Target, a MaoC-like domain-containing protein from Actinomycetes: MPRIFHDLDEIEAALDQEMGPTDWLTVDQPRIDAFADATGDHQWIHVDTARAAAGPYGGTIAHGYLTLSLIPGFGERLFTLAAGSGRVNYGVNRARFPAPVPSGSRVRAVARFVDLRRTPAGAALTVRYTLGIDKGAKPACVAETVTLILPARDTTFPETGRRPT

Starting binder, a nanobody, numbered sequentially along the chain: QVQLQESGGGLVQPGGSLRLSCAASGDVSSIKVIGWYRQSPGKQRELVATIDSGGGTYHVYSVKGRFTISRENAKNAWYLQMNSLKPEDTGVYYCHAVLKFNADSWGQGTQVTVSS

Structure prediction before any mutation:
Amino acid sequence: MPRIFHDLDEIEAALDQEMGPTDWLTVDQPRIDAFADATGDHQWIHVDTARAAAGPYGGTIAHGYLTLSLIPGFGERLFTLAAGSGRVNYGVNRARFPAPVPSGSRVRAVARFVDLRRTPAGAALTVRYTLGIDKGAKPACVAETVTLILPARDTTFPETGRRPT
Amino acid sequence: QVQLQESGGGLVQPGGSLRLSCAASGDVSSIKVIGWYRQSPGKQRELVATIDSGGGTYHVYSVKGRFTISRENAKNAWYLQMNSLKPEDTGVYYCHAVLKFNADSWGQGTQVTVSS
Repeated sequence: MPRIFHDLDEIEAALDQEMGPTDWLTVDQPRIDAFADATGDHQWIHVDTARAAAGPYGGTIAHGYLTLSLIPGFGERLFTLAAGSGRVNYGVNRARFPAPVPSGSRVRAVARFVDLRRTPAGAALTVRYTLGIDKGAKPACVAETVTLILPARDTTFPETGRRPT
Repeated sequence: QVQLQESGGGLVQPGGSLRLSCAASGDVSSIKVIGWYRQSPGKQRELVATIDSGGGTYHVYSVKGRFTISRENAKNAWYLQMNSLKPEDTGVYYCHAVLKFNADSWGQGTQVTVSS
């Protein structure tokens, strides 16, 4: 079961504690091809299996951005934020792709809450995700995301127009 | 989308009891946590209690021992049993769902008034 965080105090108490790992996810060629189609990035190292077999990686590799894009799904399996009147995916502070992900490799994630900045307008939670590669020495992706946790309003219903990203 | 509908509010004397109900429809499989919030006039909406998909519950200190959140087995309905009600419990009570990917859904609210 993913850990559930009901308020900012529970989140703060969990700072610097590692959550996970998730189960493994296979990054196969159909997934890579679908990402290429969605983004328009059909560089041969990702999609041309014959050419990539003779290339620097001995086969196709996933886009770095594909690994970053897996984070919301992994996050769903690691924790649930139930704090505040709503939550907004605000941004990514930084992302790095230390190792390539060959087609057919398995990846999994751990997460760590690394900062919680409280303000009168709510809070900003920074989460560091590390995606490991099965049998790999270096991670596929290390990224810090920022989630805004919105406060309750004092005189009106909360705005419910927030949408998942 | 998930739609939530509360019921069971009303007028009750101090010391009395009420049971609020929340019914969910739509993409109910996306619900990760159900919560009850309340809002008194002129105040911020505040958390009262939550229940997760595994049945784990959380109650804020001010209602612990008096209120119990629960789930109807095999149904998309949740309850807040409120006992030993006090005038400070007066407010509009909202059912809330935390959904997948940080989405939320809110009910329309049901009025609870604790007065002699």

The site on the target includes helix residues E10, P72 and E76, strand residues I4, T80, S85, R87 and N89, and loop residues H6, A82 and R153. At the start, the binder's CDR1 meets I4, E76 and T80, its CDR2 meets I4 and H6, and its CDR3 reaches P72, E76, A82 and R87, with framework contacts at S85 and R153. All structures and binding effects here are computed, not measured, and may be mistaken. Each variant is built on the best design so far and compared with it.

Q: How would F to L at position 101, in the binder's CDR3, change engagement with the target?

A: It is predicted to weaken engagement. F101 lies against the target's P72 and E76, and its backbone hydrogen-bonds to E76. Leucine keeps both interactions with E76 but loses P72. Aromatic rings stack well on proline, and the smaller leucine probably cannot cover the same surface. F101 stays.

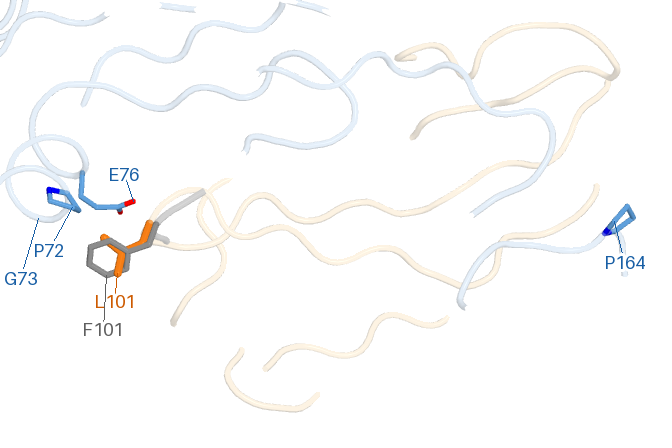
F to L at binder position 101 near target P72, G73 and E76, with the old side chain gray, the new one orange and target residues blue. These views use one predicted model apiece and draw its polar contacts as dashes; a bond that most other predictions lack is treated as absent in the text.

Q: Is the variant with T to H at position 50 in CDR2 and V to H at position 98 in CDR3 better, worse or a tie?

A: Far worse, by prediction. T50 touches and hydrogen-bonds to the target's H6, while V98 rests on the target's A82. With the histidines, the binder has no reliable modelled placement, so new contacts cannot be read. The bulkier rings may crowd the interface, but neither can be blamed alone. Both are dropped.

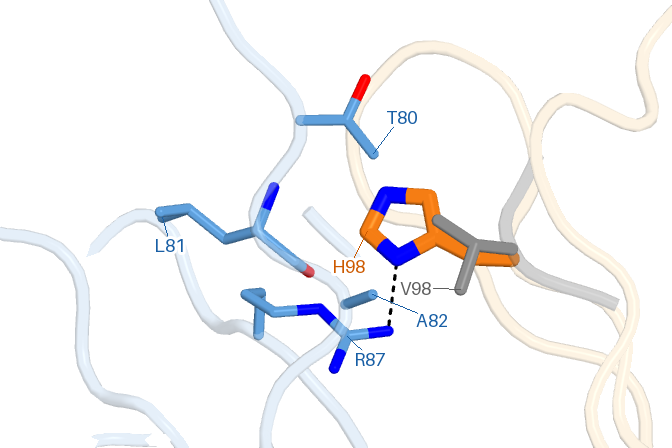
V to H at binder position 98, near target T80, L81, A82 and R87.

Q: Suppose T to D at position 50 were present. Would this become a poorer binder?

A: No, it is expected to be about as good as before. Aspartate keeps the hydrogen bond to the target's H6 but gives up threonine's packing there. Elsewhere, binder R45 gains a backbone hydrogen bond with target A152 and a salt bridge with target D154. Gains and losses may cancel, and T50 remains for now.

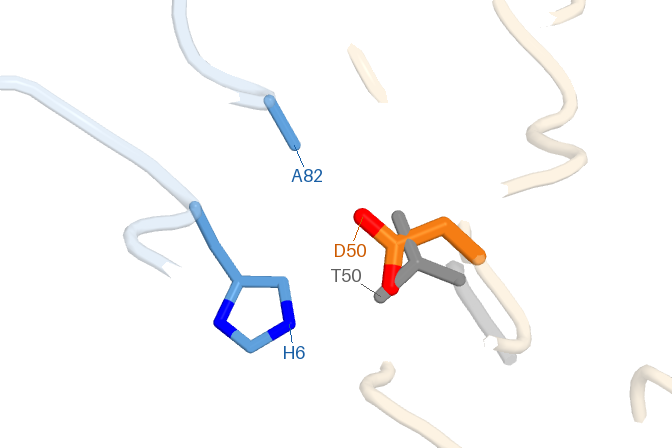
T to D at binder position 50, near target H6 and A82.

Q: What would F to I at position 101 do to engagement?

A: The prediction is weaker engagement. With isoleucine replacing the ring that covers the target's P72 and E76, the docking becomes too uncertain to assign contacts. Together with the leucine result, this suggests that being hydrophobic is not enough here. The binder keeps F101.

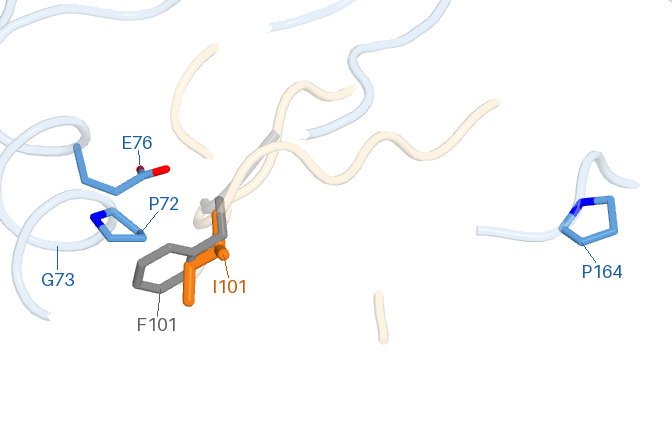
F to I at binder position 101, near target P72, G73 and E76.

Q: Better, worse or tie: D to Y at position 104, in CDR3?

A: A predicted tie. D104 forms a salt bridge with the target's R87. Tyrosine trades it for packing on target G86, T160 and G161 and a backbone hydrogen bond with G161, while binder H96 gains a hydrogen bond to the backbone of target S85. The salt bridge appears replaceable, but the change is not kept.

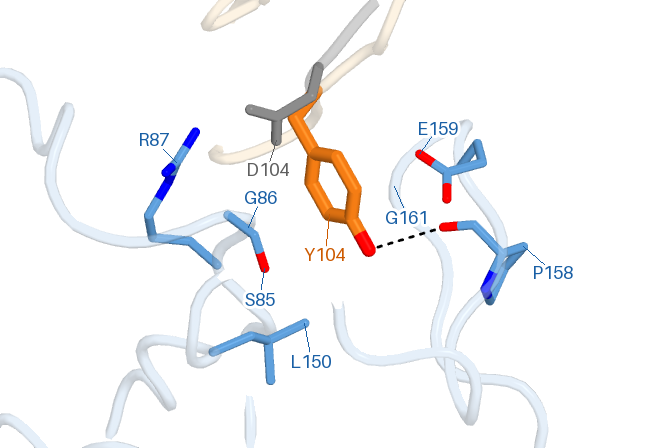
D to Y at binder position 104, near target G86, R87 and G161.

Q: With T to L at position 50 and Y to R at position 58, both in CDR2, would the binder be poorer?

A: No, it is predicted to be better. L50 gives up threonine's hydrogen bond but still sits against the target's H6. R58 packs on H6 as tyrosine did, and adds a hydrogen bond to it and a salt bridge with target E10. A long, positive side chain plausibly suits that acidic neighbour, though the two changes share the credit.

Binder D52 also gains a hydrogen bond to H6, V33 moves from target I4 to A82, and K32 loses its packing on target E76. This becomes the best design so far.

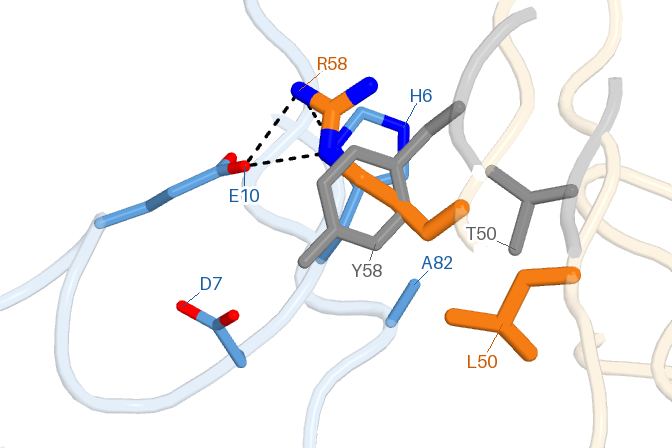
Y to R at binder position 58 and T to L at position 50, near target H6, D7, E10 and A82.

Q: How would S to P at position 53, in CDR2, affect engagement?

A: It strengthens the computed engagement. Serine only grazes the target's I4, whereas proline's nonpolar ring settles against it. The binder shifts, and its D52 now packs on target H6 as well. Better hydrophobic contact is a likely reason, and proline may also stiffen the loop. P53 is carried forward.

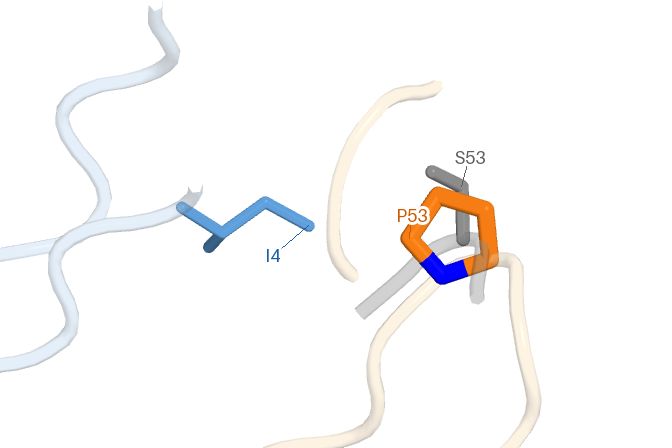
S to P at binder position 53, near target I4.

Q: Which tag fits R to Y at position 58 with V to L at position 98: better, worse or tie?

A: Worse, as modelled. R58 by now forms salt bridges with the target's D7 and E10. Tyrosine packs on H6 and D7 and hydrogen-bonds to D7, but cannot pair charges. L98 touches target A82 and R87, just as valine does. The binder shifts, picking up contacts with target T80 and R153. The lost salt bridges are the likeliest cost, although leucine may contribute. Neither change is kept.

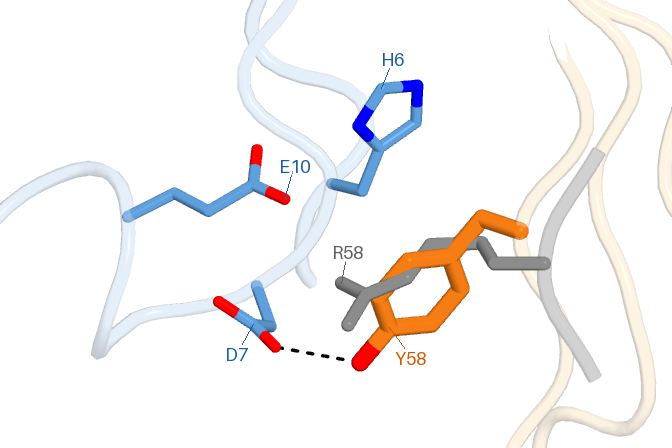
R to Y at binder position 58, near target H6, D7 and E10.

Q: Suppose L to S at position 50 and D to N at position 52, in CDR2, were present. Would binding suffer?

A: Yes, predicted binding is poorer. The small serine hardly reaches the target's H6, which leucine lies against. N52 preserves aspartate's packing on target I4 and H6 and its hydrogen bond to H6. The visible loss is at position 50, but removing the charge at 52 could matter too. L50 and D52 stay.

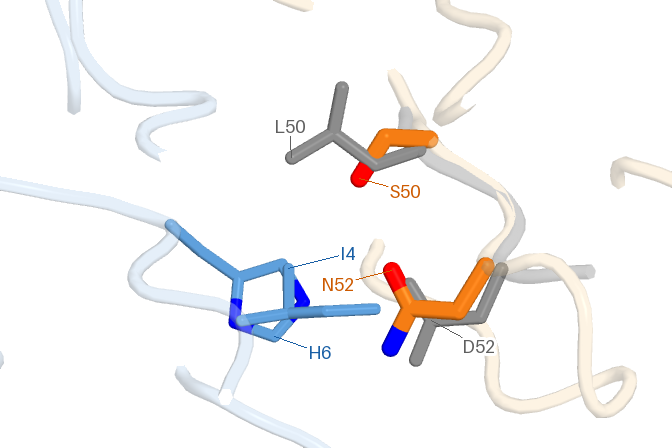
D to N at binder position 52 and L to S at position 50, near target I4 and H6, with the old binder laid onto the new pose.

Q: How would F to N at position 101 alter engagement?

A: It is expected to weaken engagement greatly. The backbone hydrogen bond to the target's E76 survives, but the packing on P72 and E76 disappears. Small, polar asparagine fares worse against phenylalanine than either aliphatic replacement did, which points to the broad ring as the valuable feature. F101 is retained.

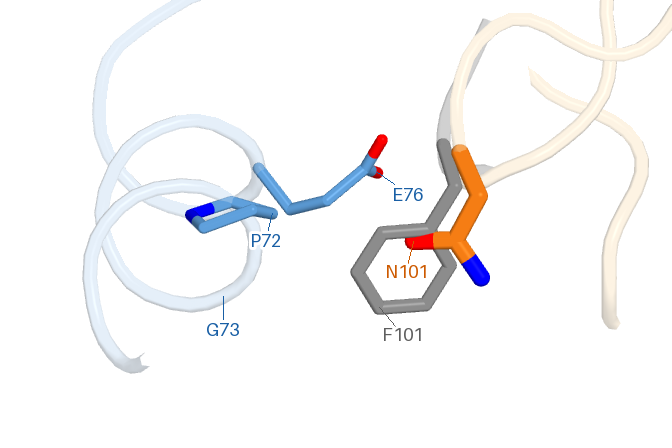
F to N at binder position 101, near target P72, G73 and E76.

Q: Better, worse or tie: L to E at position 50 with S to R at position 105, in CDR3?

A: Far worse, in the prediction. Glutamate still touches the target's H6, and position 105 has no lasting target contact with either side chain. Binder H96 even gains a hydrogen bond to the backbone of target S85, so the contacts do not explain the drop. Burying glutamate's charge may be costly, but the shorter aspartate was tolerated in an earlier design, and R105 is not tested alone. Both changes are discarded.

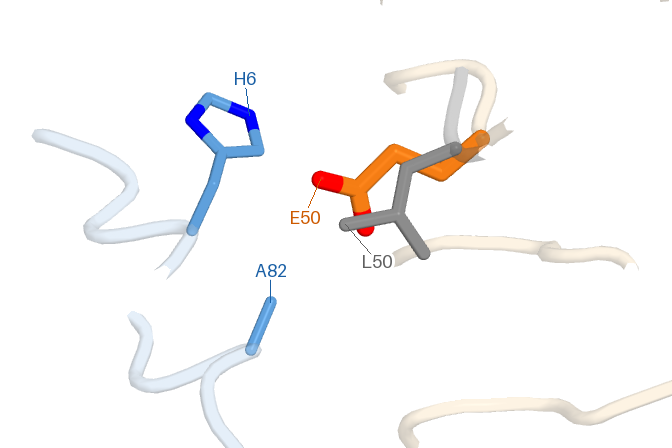
L to E at binder position 50, near target H6 and A82.

Q: If L to R at position 50 were made alone, would the binder be poorer?

A: Yes, it is predicted to be much poorer. Arginine replaces leucine's packing on the target's H6 with hydrogen bonds to the backbone of H6 and A82, and the binder shifts. A long, charged side chain probably fits this space badly, despite the new bonds. L50 stays.

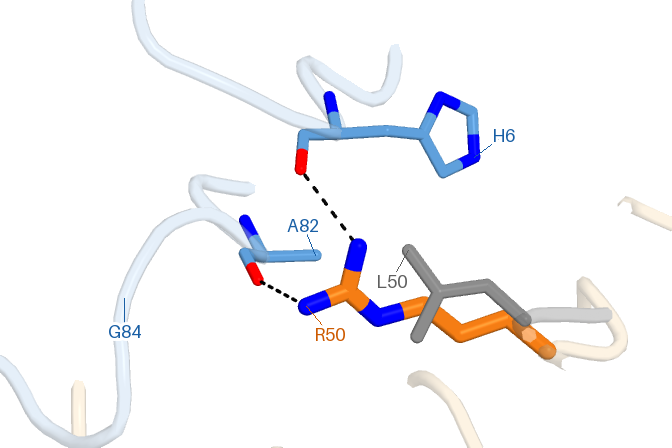
L to R at binder position 50, near target H6, A82 and G84.

Q: What would S to W at position 105 do to engagement?

A: It leaves modelled engagement about unchanged. Neither side chain holds a contact with the target, so the large ring seems to have nothing to grip. Binder V33 regains contact with target I4, with no evident benefit. The change is not adopted.

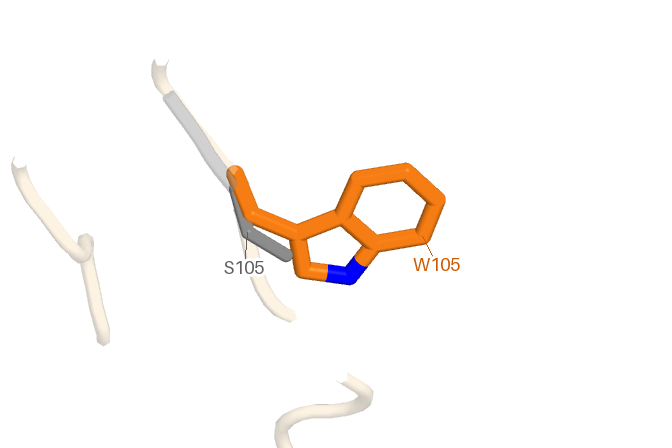
S to W at binder position 105, with the old binder laid onto the new pose and no target residue close enough to draw.

Q: How should H to Q at position 96, in CDR3, be tagged: better, worse or tie?

A: A tie, by prediction. Histidine only brushes the target's S85 and R87, and glutamine is similarly loose against these and G84. Binder V33 again picks up target I4. Exchanging one lightly engaged polar side chain for another appears to matter little, and H96 remains.

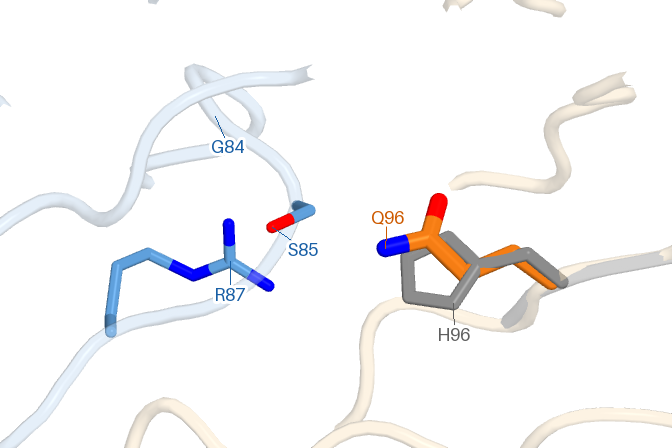
H to Q at binder position 96, near target G84, S85 and R87.

Q: Suppose A to G at position 103 and D to T at position 104, both in CDR3, were present. Would the binder be poorer?

A: No, it is expected to be better. A103 has no stable target contact, but G103 hydrogen-bonds through its backbone to the target's R87. T104 replaces the salt bridge to R87 with a hydrogen bond, and binder framework residue Y37 gains one to the backbone of target S85. Glycine's flexibility may let the loop settle against this strand, though neither change is isolated. Both are kept.

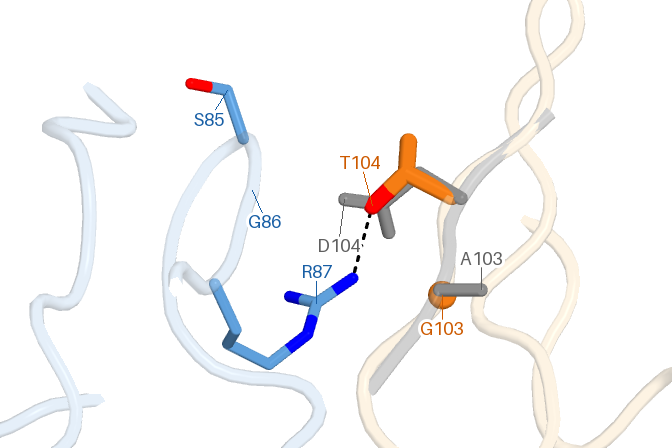
D to T at binder position 104 and A to G at position 103, near target S85, G86 and R87, with the old binder laid onto the new pose.

The best design overall carries L50, P53, R58, G103 and T104. It is predicted to bind far better than the start, with a confidently modelled interface.

Its sequence: QVQLQESGGGLVQPGGSLRLSCAASGDVSSIKVIGWYRQSPGKQRELVALIDPGGGTRHVYSVKGRFTISRENAKNAWYLQMNSLKPEDTGVYYCHAVLKFNGTSWGQGTQVTVSS

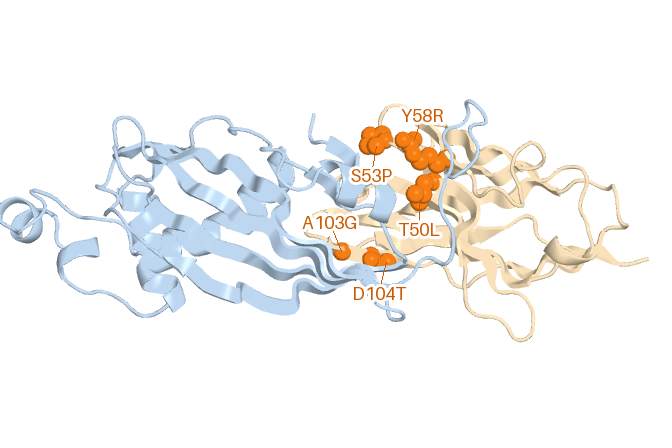
The whole final complex, with the target pale blue, the binder pale orange and the side chains that differ from the start as orange spheres.

For this target, the predictions favor a CDR2 that covers the target's I4 and H6 and reaches its E10. That means proline at binder position 53, leucine at 50, aspartate at 52 and positively charged arginine at 58, with the last three judged partly through paired changes. In CDR3 they favor the aromatic F101 over target P72 and E76, compact V98 against A82, and glycine with threonine at 103 and 104 to hydrogen-bond with R87. Binder K32 pairs with target E76, and framework residues add contacts at target S85, R153 and F157, though these binder positions were never varied.

The predictions argue against smaller, nonaromatic residues at binder position 101 and arginine at 50. Histidine, serine or glutamate at 50 and a return to tyrosine at 58 also look unfavorable, with less certainty because each came with another change. Glutamine at 96 and tryptophan at 105, which gain no firm contact, offer no predicted benefit.